The target was the Gp6-like head-tail connector protein from Halobacteroidaceae.

Target sequence: MEYITLAEAKSYITFLDETDTSFDGKLNPIVAGVNSKIAKGTNESIRDDELHLLACEWVEWKFSSIPGVDKLKEDDVTKEYNLNGKGIPVEFANIMASYIEPEPEPDDNEMTVTLI

Starting nanobody (VHH) binder, numbered sequentially along the chain: QVQLQESGGGTVQPGGSLKLSCSAAPEITSRIKGMGWFRQAPGQEREFVAGIRRLFGSTYYADSVKGRFTISRDNAMNAVYLQMNSVKAEDTAVYYCAALDTALKLNPEGNYDYWGQGTQVTVSS

Co-folded model of the target and the binder:
């Protein structure tokens, strides 16, 4: 399932010129990894706008973390995330979990979170 | 039809403060993925000022306004705000609100789907 393409990622990343191909070799594995993680975390849910935006933010976050790429950033506001035990931002995991249907027990599910 | 409407422009003294607002028409608010402010002084090209993304609220600022201006939004992206502090003469410009319906960079190279009519900010020196 393709939640994001390389072209879409390059169009989204704030500190890249979308016509610059010099980082494609680093971006391609990140795009593939994010697509795989969203597919697994949503049990192969069909791409919608929310999963696409999640993929955009995830690719940018991973790309920003590469040594040497941090020098490309001229933006002084960086989104920091609290990570879960699998190294995934909690906000990302919460969005993906919303695509997995809970057990049908209406009295028992008011604060039950089924996490991956 | 007007899709974005700016307000709050006017005259302010150097070192003063001003808050701009931009409201989005109800028919586009569910499609807005990010909003930003641009400005254009007479005889100059339009330049990016600040932007904010919908999903996690990440903010972005031009170097010339960092530490002085703050972009914010309401939860539904019905409105975006630009708090302008410590204003300078060079901040004098028409300020435009812009909104994104597709993935877009929040910088001068990005394309925006909706634009407001602009509101004048004049810093009287």
């Amino acid at each position: 399932m393709e939640y994001i393409t390389l072209a879409e990622a390059k169009s989204y990343i704030t500190f890249l010129d979308e016509t610059d191909t010099s980082f494609d070799g680093k971006l391609n594995p990140i795009v593939a990894g994010v697509n795989s993680k969203i597919a697994k975390g949503t049990n192969e849910s069909i791409r919608d706008d929310e999963l696409h935006l999640l993929a955009c933010e995830w690719v940018e976050w991973k790309f920003s973390s590469i040594p040497g790429v941090d020098k490309l950033k001229e933006d002084d506001v960086t989104k920091e995330y609290n990570l879960n035990g699998k190294g995934i931002p909690v906000e990302f995991a919460n969005i993906m979990a919303s695509y997995i249907e809970p057990e049908p027990e209406p009295d028992d599910n008011e604060m039950t979170v089924t996490l991956i | 039809q007007v899709q974005l409407q700016e307000s709050g422009g006017g005259t302010v003294q150097p070192g003063g403060s001003l808050k701009l607002s931009c409201s989005a028409a109800p028919e586009i608010t569910s499609r807005i993925k990010g909003m930003g402010w641009f400005r254009q002084a007479p005889g100059q090209e339009r330049e990016f000022v600040a932007g904010i993304r919908r999903l996690f609220g990440s903010t972005y600022y031009a170097d010339s306004v960092k530490g002085r201006f703050t972009i914010s939004r309401d939860n539904a992206m019905n409105a975006v705000y630009l708090q302008m502090n410590s204003v300078k003469a060079e901040d004098t410009a028409v300020y435009y609100c812009a909104a994104l319906d597709t993935a877009l960079k929040l910088n001068p190279e990005g394309n925006y789907d909706y634009w407001g009519q602009g509101t004048q900010v004049t810093v009287s020196s």

All structures and effects on binding described here were computed, not measured.

## Variant 1: K33Y, A103P, L104S

Together, K33Y in the binder's CDR1 and A103P and L104S in CDR3 were predicted to be highly advantageous. Pro103 packed against target Tyr12, which alanine had only grazed. Tyr33 kept the lysine's contact with target Leu53, and position 104 stayed peripheral. Binder Arg53 also gained a hydrogen bond to target Thr14. No single replacement could be credited, and all three were carried forward.

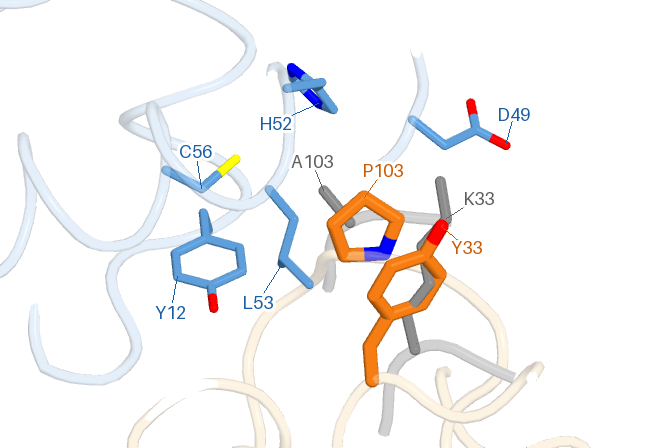
A103P and K33Y near target Tyr12, His52 and Leu53, with old side chains gray, new ones orange and target residues blue. The close-ups each come from a single predicted structure, whose polar contacts are dashed; only those that persist from model to model count as bonds in the text.

## Variant 2: T59S, P103S, S104N

The predicted effect of T59S, P103S and S104N was strongly negative. None of the new residues held a steady contact, so the packing between position 103 and target Tyr12 disappeared. The binder shifted, and its Arg53 and Lys105 lost hydrogen bonds to the target.

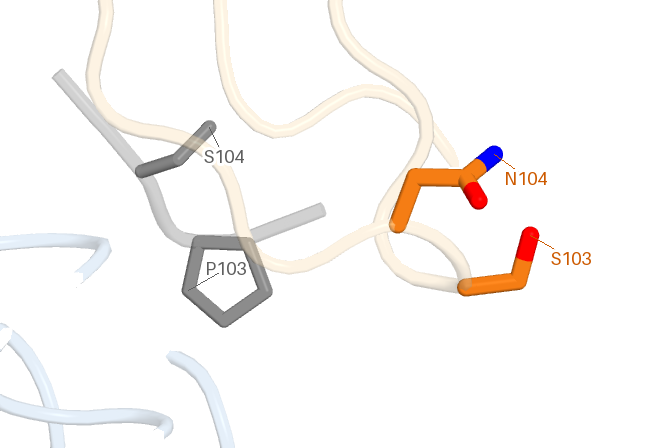
P103S and S104N, with the earlier binder laid onto the new pose.

## Variant 3: F56Y, S58F, K105I

Combining F56Y, S58F and K105I was predicted to be severely damaging. The binder could no longer be placed reliably. Previously, its Phe56 had lain against target Tyr81, Phe92 and Ile95, Ser58 had been marginal, and Lys105 had hydrogen-bonded to the target backbone. The separate effects could not be untangled.

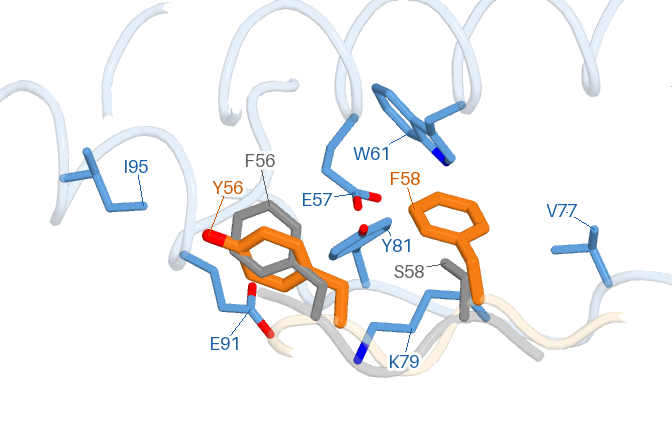
F56Y and S58F laid onto the earlier pose, near target Glu57, Lys79 and Tyr81.

## Variant 4: L106V

L106V in CDR3 had a negative predicted effect. Leu106 had formed a backbone hydrogen bond with target Thr14, which valine merely brushed, and binder Tyr60 lost its bond to target Glu60. Valine branches close to the main chain and may have disturbed the loop's fit.

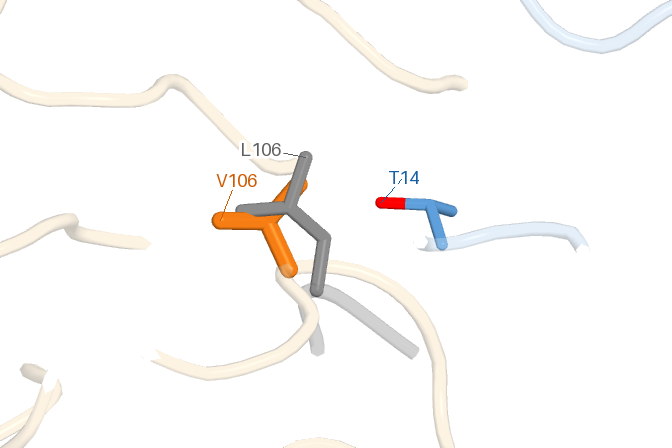
L106V beside target Thr14.

## Variant 5: R53Y, F56Y, Y60W

The CDR2 replacements R53Y, F56Y and Y60W were predicted to be very damaging, and no dependable complex emerged. Arg53 had formed salt bridges with target Glu57 and Glu60, and Tyr60 had hydrogen-bonded to that same Glu60. Losing these partners for the acidic side chains was a plausible cause, though the hydroxyl added at position 56 could have contributed.

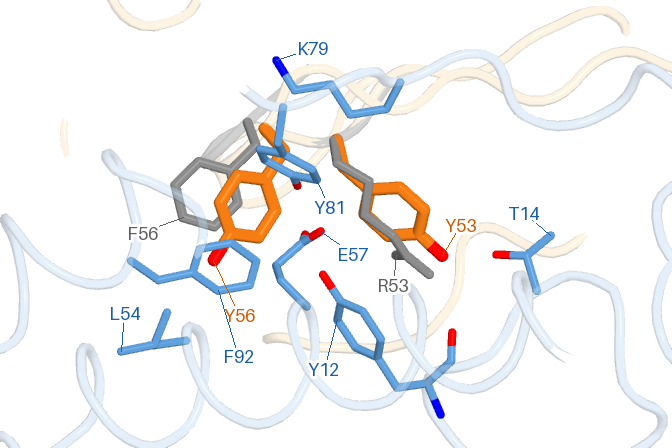
F56Y and R53Y laid onto the earlier pose, near target Tyr12, Glu57 and Phe92.

## Variant 6: K105V

On its own, K105V had a strongly negative predicted effect, leaving the binder's placement uncertain. Lys105 had hydrogen-bonded to the backbone of target Lys10, Ile13 and Leu16, where a helix gives way to a loop. Exposed carbonyls suit lysine's amino group, for which valine has no substitute.

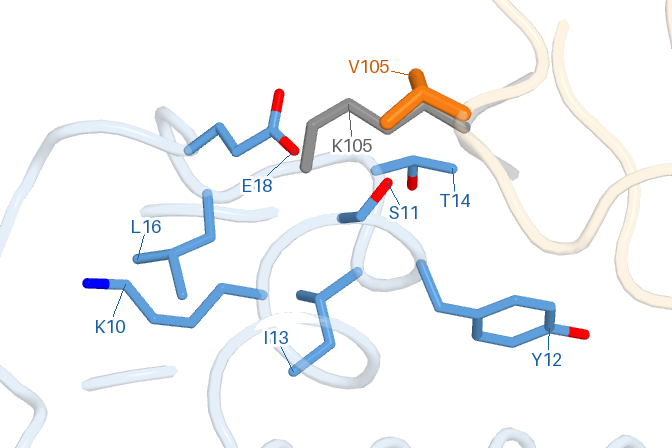
K105V near target Lys10, Ile13 and Leu16.

## Variant 7: K105W

K105W was also predicted to be severely damaging, again without a reliable complex. Since neither a small nor a large hydrophobic residue served, the site probably needed lysine's flexible reach and charged tip.

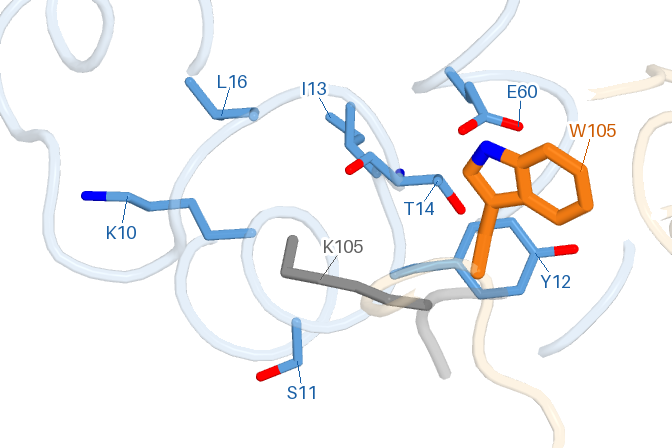
K105W laid onto the earlier pose, near target Lys10, Ile13 and Leu16.

## Variant 8: F56E

For F56E, the predicted effect was negative. Glutamate still touched target Tyr81 and Phe92, and its backbone hydrogen bond went to target Glu57 rather than Lys79. However, it lost the ring's packing against target Leu54, Glu91 and Ile95. A negative charge probably suited this largely hydrophobic, acid-flanked patch poorly.

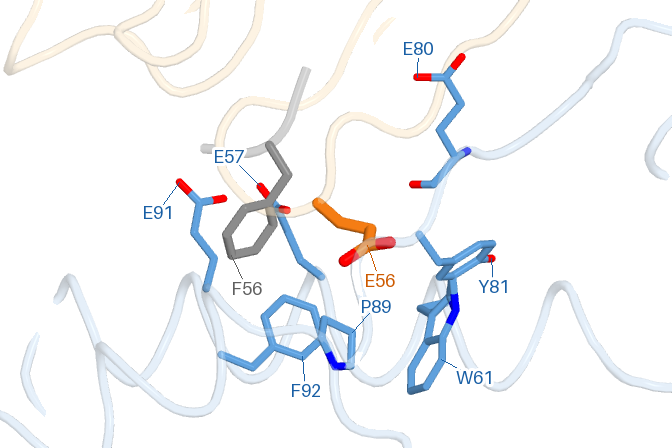
F56E among target Glu57, Tyr81, Glu91 and Phe92.

## Variant 9: L55F

L55F in CDR2 was predicted to be highly damaging. The ring kept leucine's contacts with target Leu53, Glu57 and Ile95 and added Leu54 and Phe92. Meanwhile, binder Phe56 lost target Leu54, Glu91 and Ile95. Despite new backbone hydrogen bonds to target Glu57, two adjacent rings may have crowded the patch.

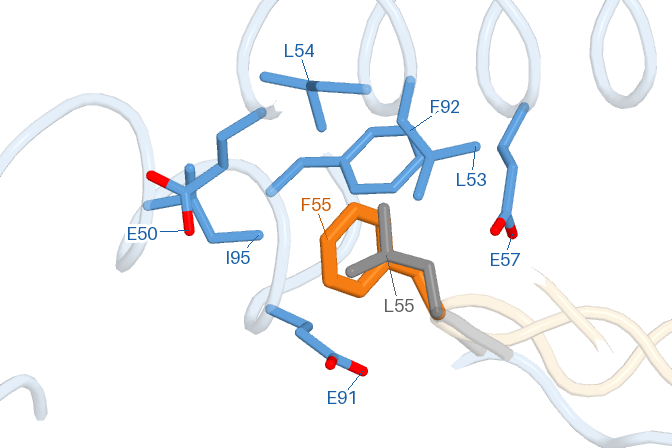
L55F among target Leu53, Leu54, Phe92 and Ile95.

## Variant 10: P108S

The predicted effect of P108S in CDR3 was positive, and it joined the best design so far. Neither residue touched the target steadily, so the benefit was presumably indirect, perhaps through a less constrained loop. In CDR2, Arg54 and Leu55 gained backbone hydrogen bonds to target Glu57, while binder Phe56 gave up some packing.

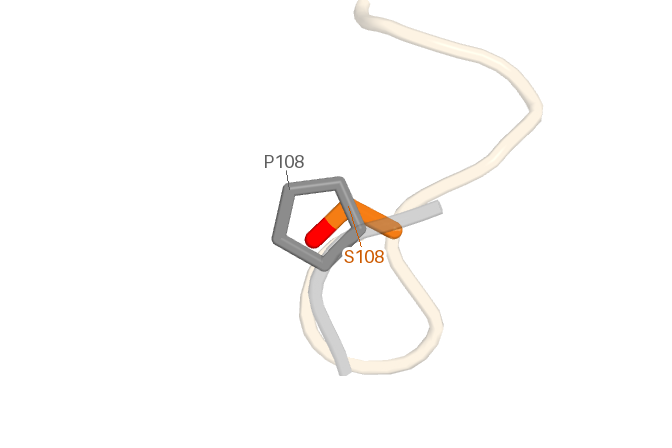
Close-up of P108S in the binder.

## Variant 11: Y60S

Y60S was predicted to be damaging. Tyrosine had rested against target Thr14, Phe15 and Lys73 and hydrogen-bonded to target Glu60. Serine, apparently too short to span these partners, only skimmed the surface. The backbone bonds from binder Arg54 and Leu55 to target Glu57 also vanished.

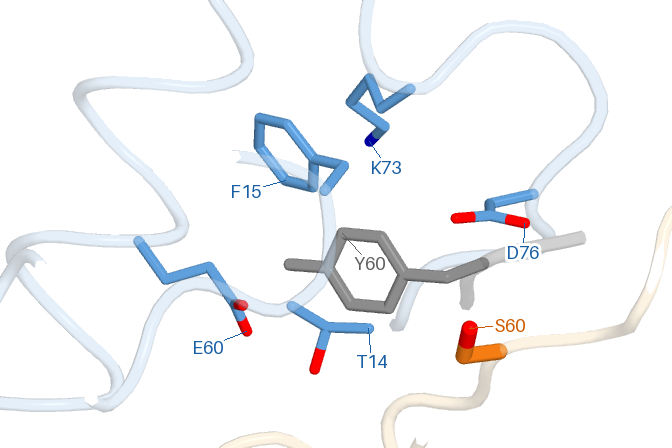
Y60S near target Thr14, Phe15, Glu60 and Lys73.

## Variant 12: F56L

F56L was predicted to be advantageous and was carried forward. Leucine kept the backbone hydrogen bond to target Glu57 and the packing against target Trp61, Pro89 and Phe92, while trading Lys79 for Tyr81. A smaller side chain that was still hydrophobic may have settled more easily among these rings.

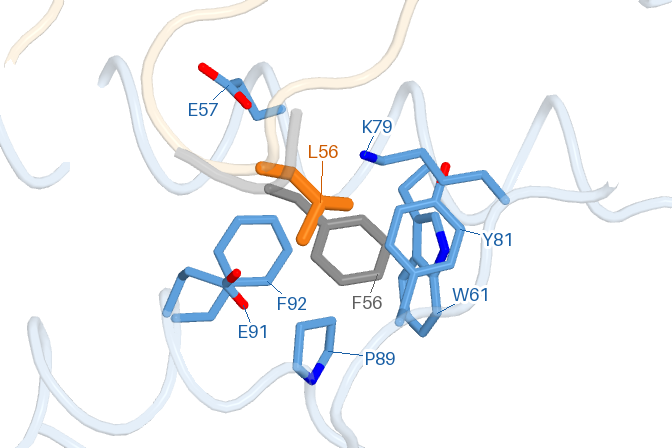
F56L among target Trp61, Tyr81, Pro89 and Phe92.

## Variant 13: L55N

L55N was predicted to be tolerated, but offered no clear gain and was not kept. Asparagine gave up target Leu53 and Leu54 while adding a hydrogen bond to target Glu57, and binder Arg54 gained a salt bridge with target Glu50. Polar gains may have offset the lost packing.

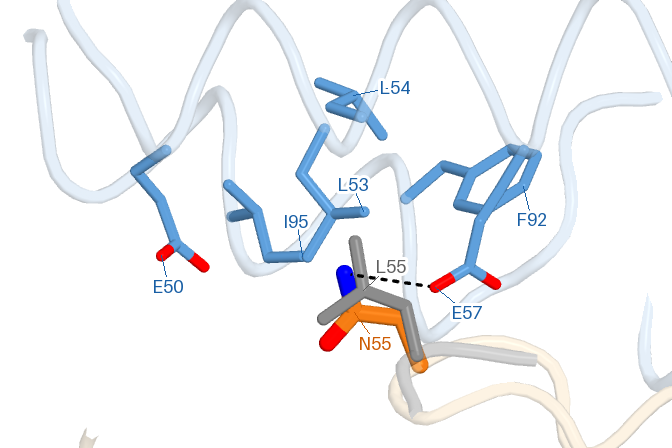
L55N near target Leu53, Leu54, Glu57 and Ile95.

## Variant 14: S104N

The predicted effect of S104N was neutral, so serine stayed. Both residues only grazed target Ser11 and Tyr12. This suggested that S104N had not driven the loss in variant 2, although the surrounding design had since changed.

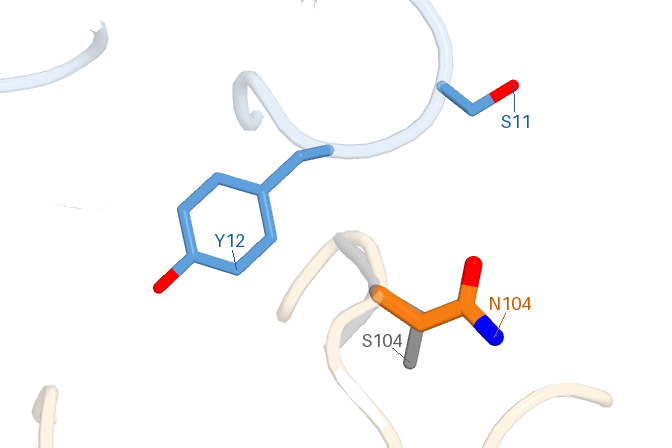
S104N beside target Ser11 and Tyr12.

## Variant 15: P103V

P103V was predicted to be tolerated and was not adopted. Valine preserved proline's packing against target Tyr12 and His52 and also reached Cys56, while binder Tyr60 lost target Phe15. Another compact nonpolar residue seemed to serve equally well.

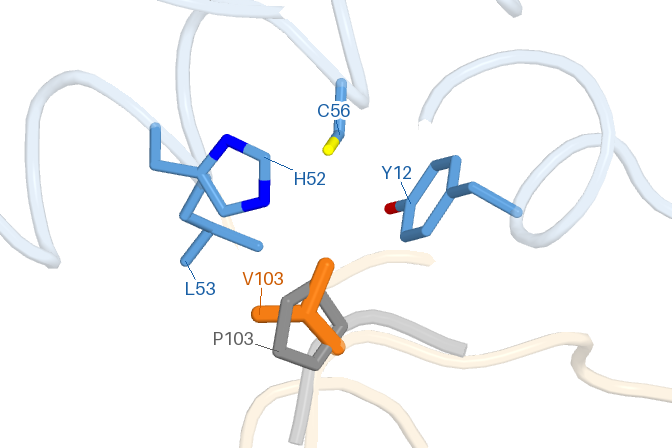
P103V near target Tyr12, His52 and Cys56.

## Variant 16: P103A

The reversion P103A had a neutral predicted effect, and proline remained. Alanine lost target His52 but still packed against Tyr12. Proline's rigid ring therefore appeared dispensable at this stage.

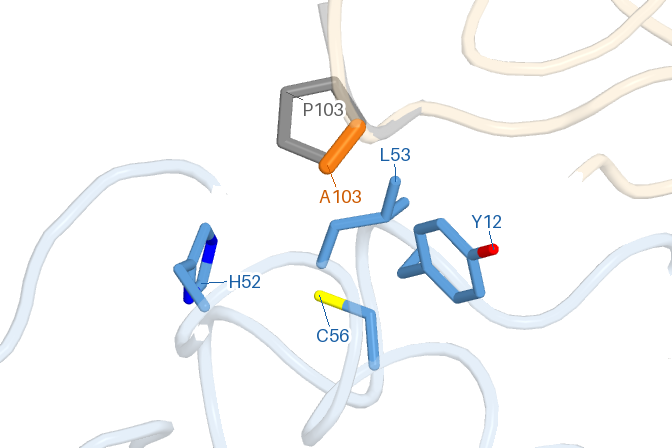
P103A near target Tyr12 and His52.

## Variant 17: L55P

For L55P, the predicted effect was strongly negative. Proline retained only the contact with target Leu53, and binder residues 54 to 56 all lost their backbone hydrogen bonds to target Glu57. Proline lacks an amide hydrogen and restricts the main chain, which probably broke this arrangement.

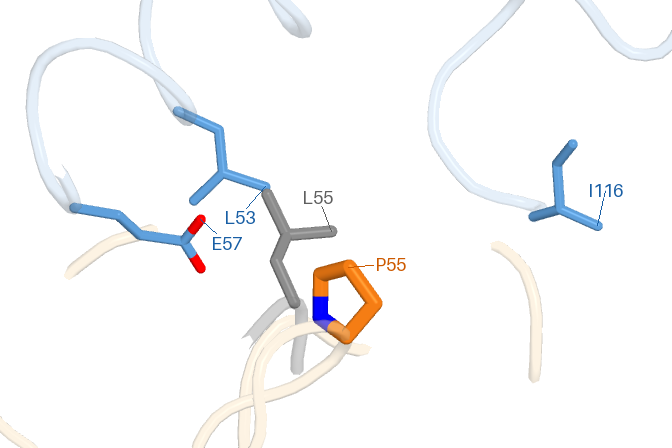
L55P near target Leu53 and Glu57, with the earlier binder laid onto the new pose.

## Variant 18: Y33H

Y33H was predicted to be tolerated, leaving the best design so far unchanged. Histidine lay against target Leu53, as tyrosine and lysine had, suggesting that this contact did not demand a particular side chain.

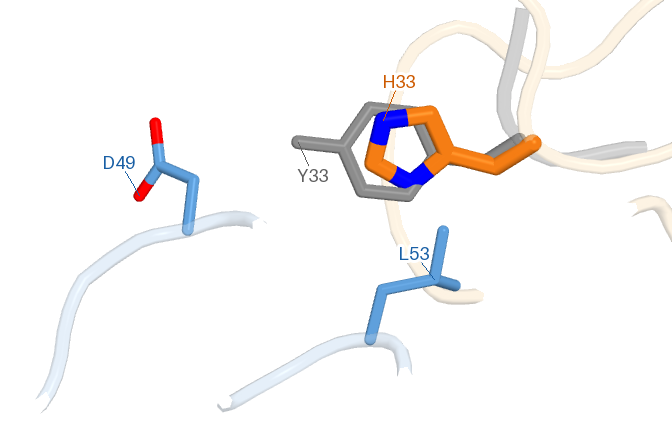
Y33H near target Asp49 and Leu53.

## The resulting design

The overall best was variant 12, carrying K33Y, F56L, A103P, L104S and P108S. Its complex was modelled with confidence, and its predicted binding was far better than that of the starting design.

Final sequence: QVQLQESGGGTVQPGGSLKLSCSAAPEITSRIYGMGWFRQAPGQEREFVAGIRRLLGSTYYADSVKGRFTISRDNAMNAVYLQMNSVKAEDTAVYYCAALDTPSKLNSEGNYDYWGQGTQVTVSS

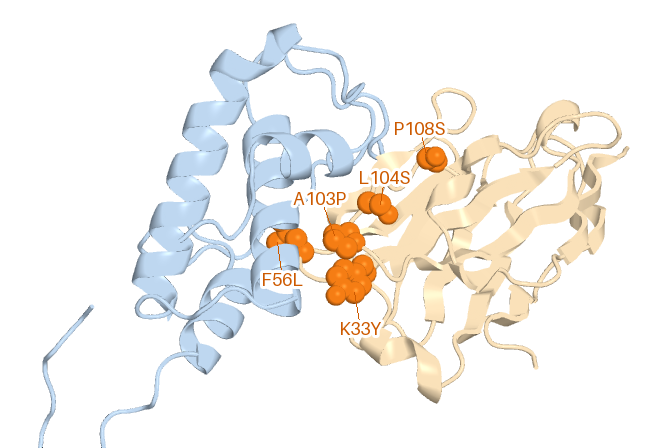
The final complex, with the target pale blue, the binder pale orange and side chains that differ from the start as orange spheres.

The predictions favored an interface carried by CDR2 and CDR3. Its polar anchors were binder Lys105, bonding to the backbone of target residues 10, 13 and 16, and binder Tyr60, spanning target Thr14, Phe15 and Glu60. Binder Arg53 also paired with that glutamate, though it was never replaced alone. On the hydrophobic patch around target Phe92, leucine was preferred at binder position 56. Position 55 accepted leucine or asparagine, both able to offer a backbone hydrogen bond to target Glu57.

Elsewhere in the binder, the predictions favored Leu106 over valine and Ser108 over proline. They allowed small nonpolar residues at 103, tyrosine or histidine at 33, and serine or asparagine at 104. They argued against hydrophobic replacements at 105, a negative charge at 56, a short side chain at 60, and either a bulky ring or proline at 55.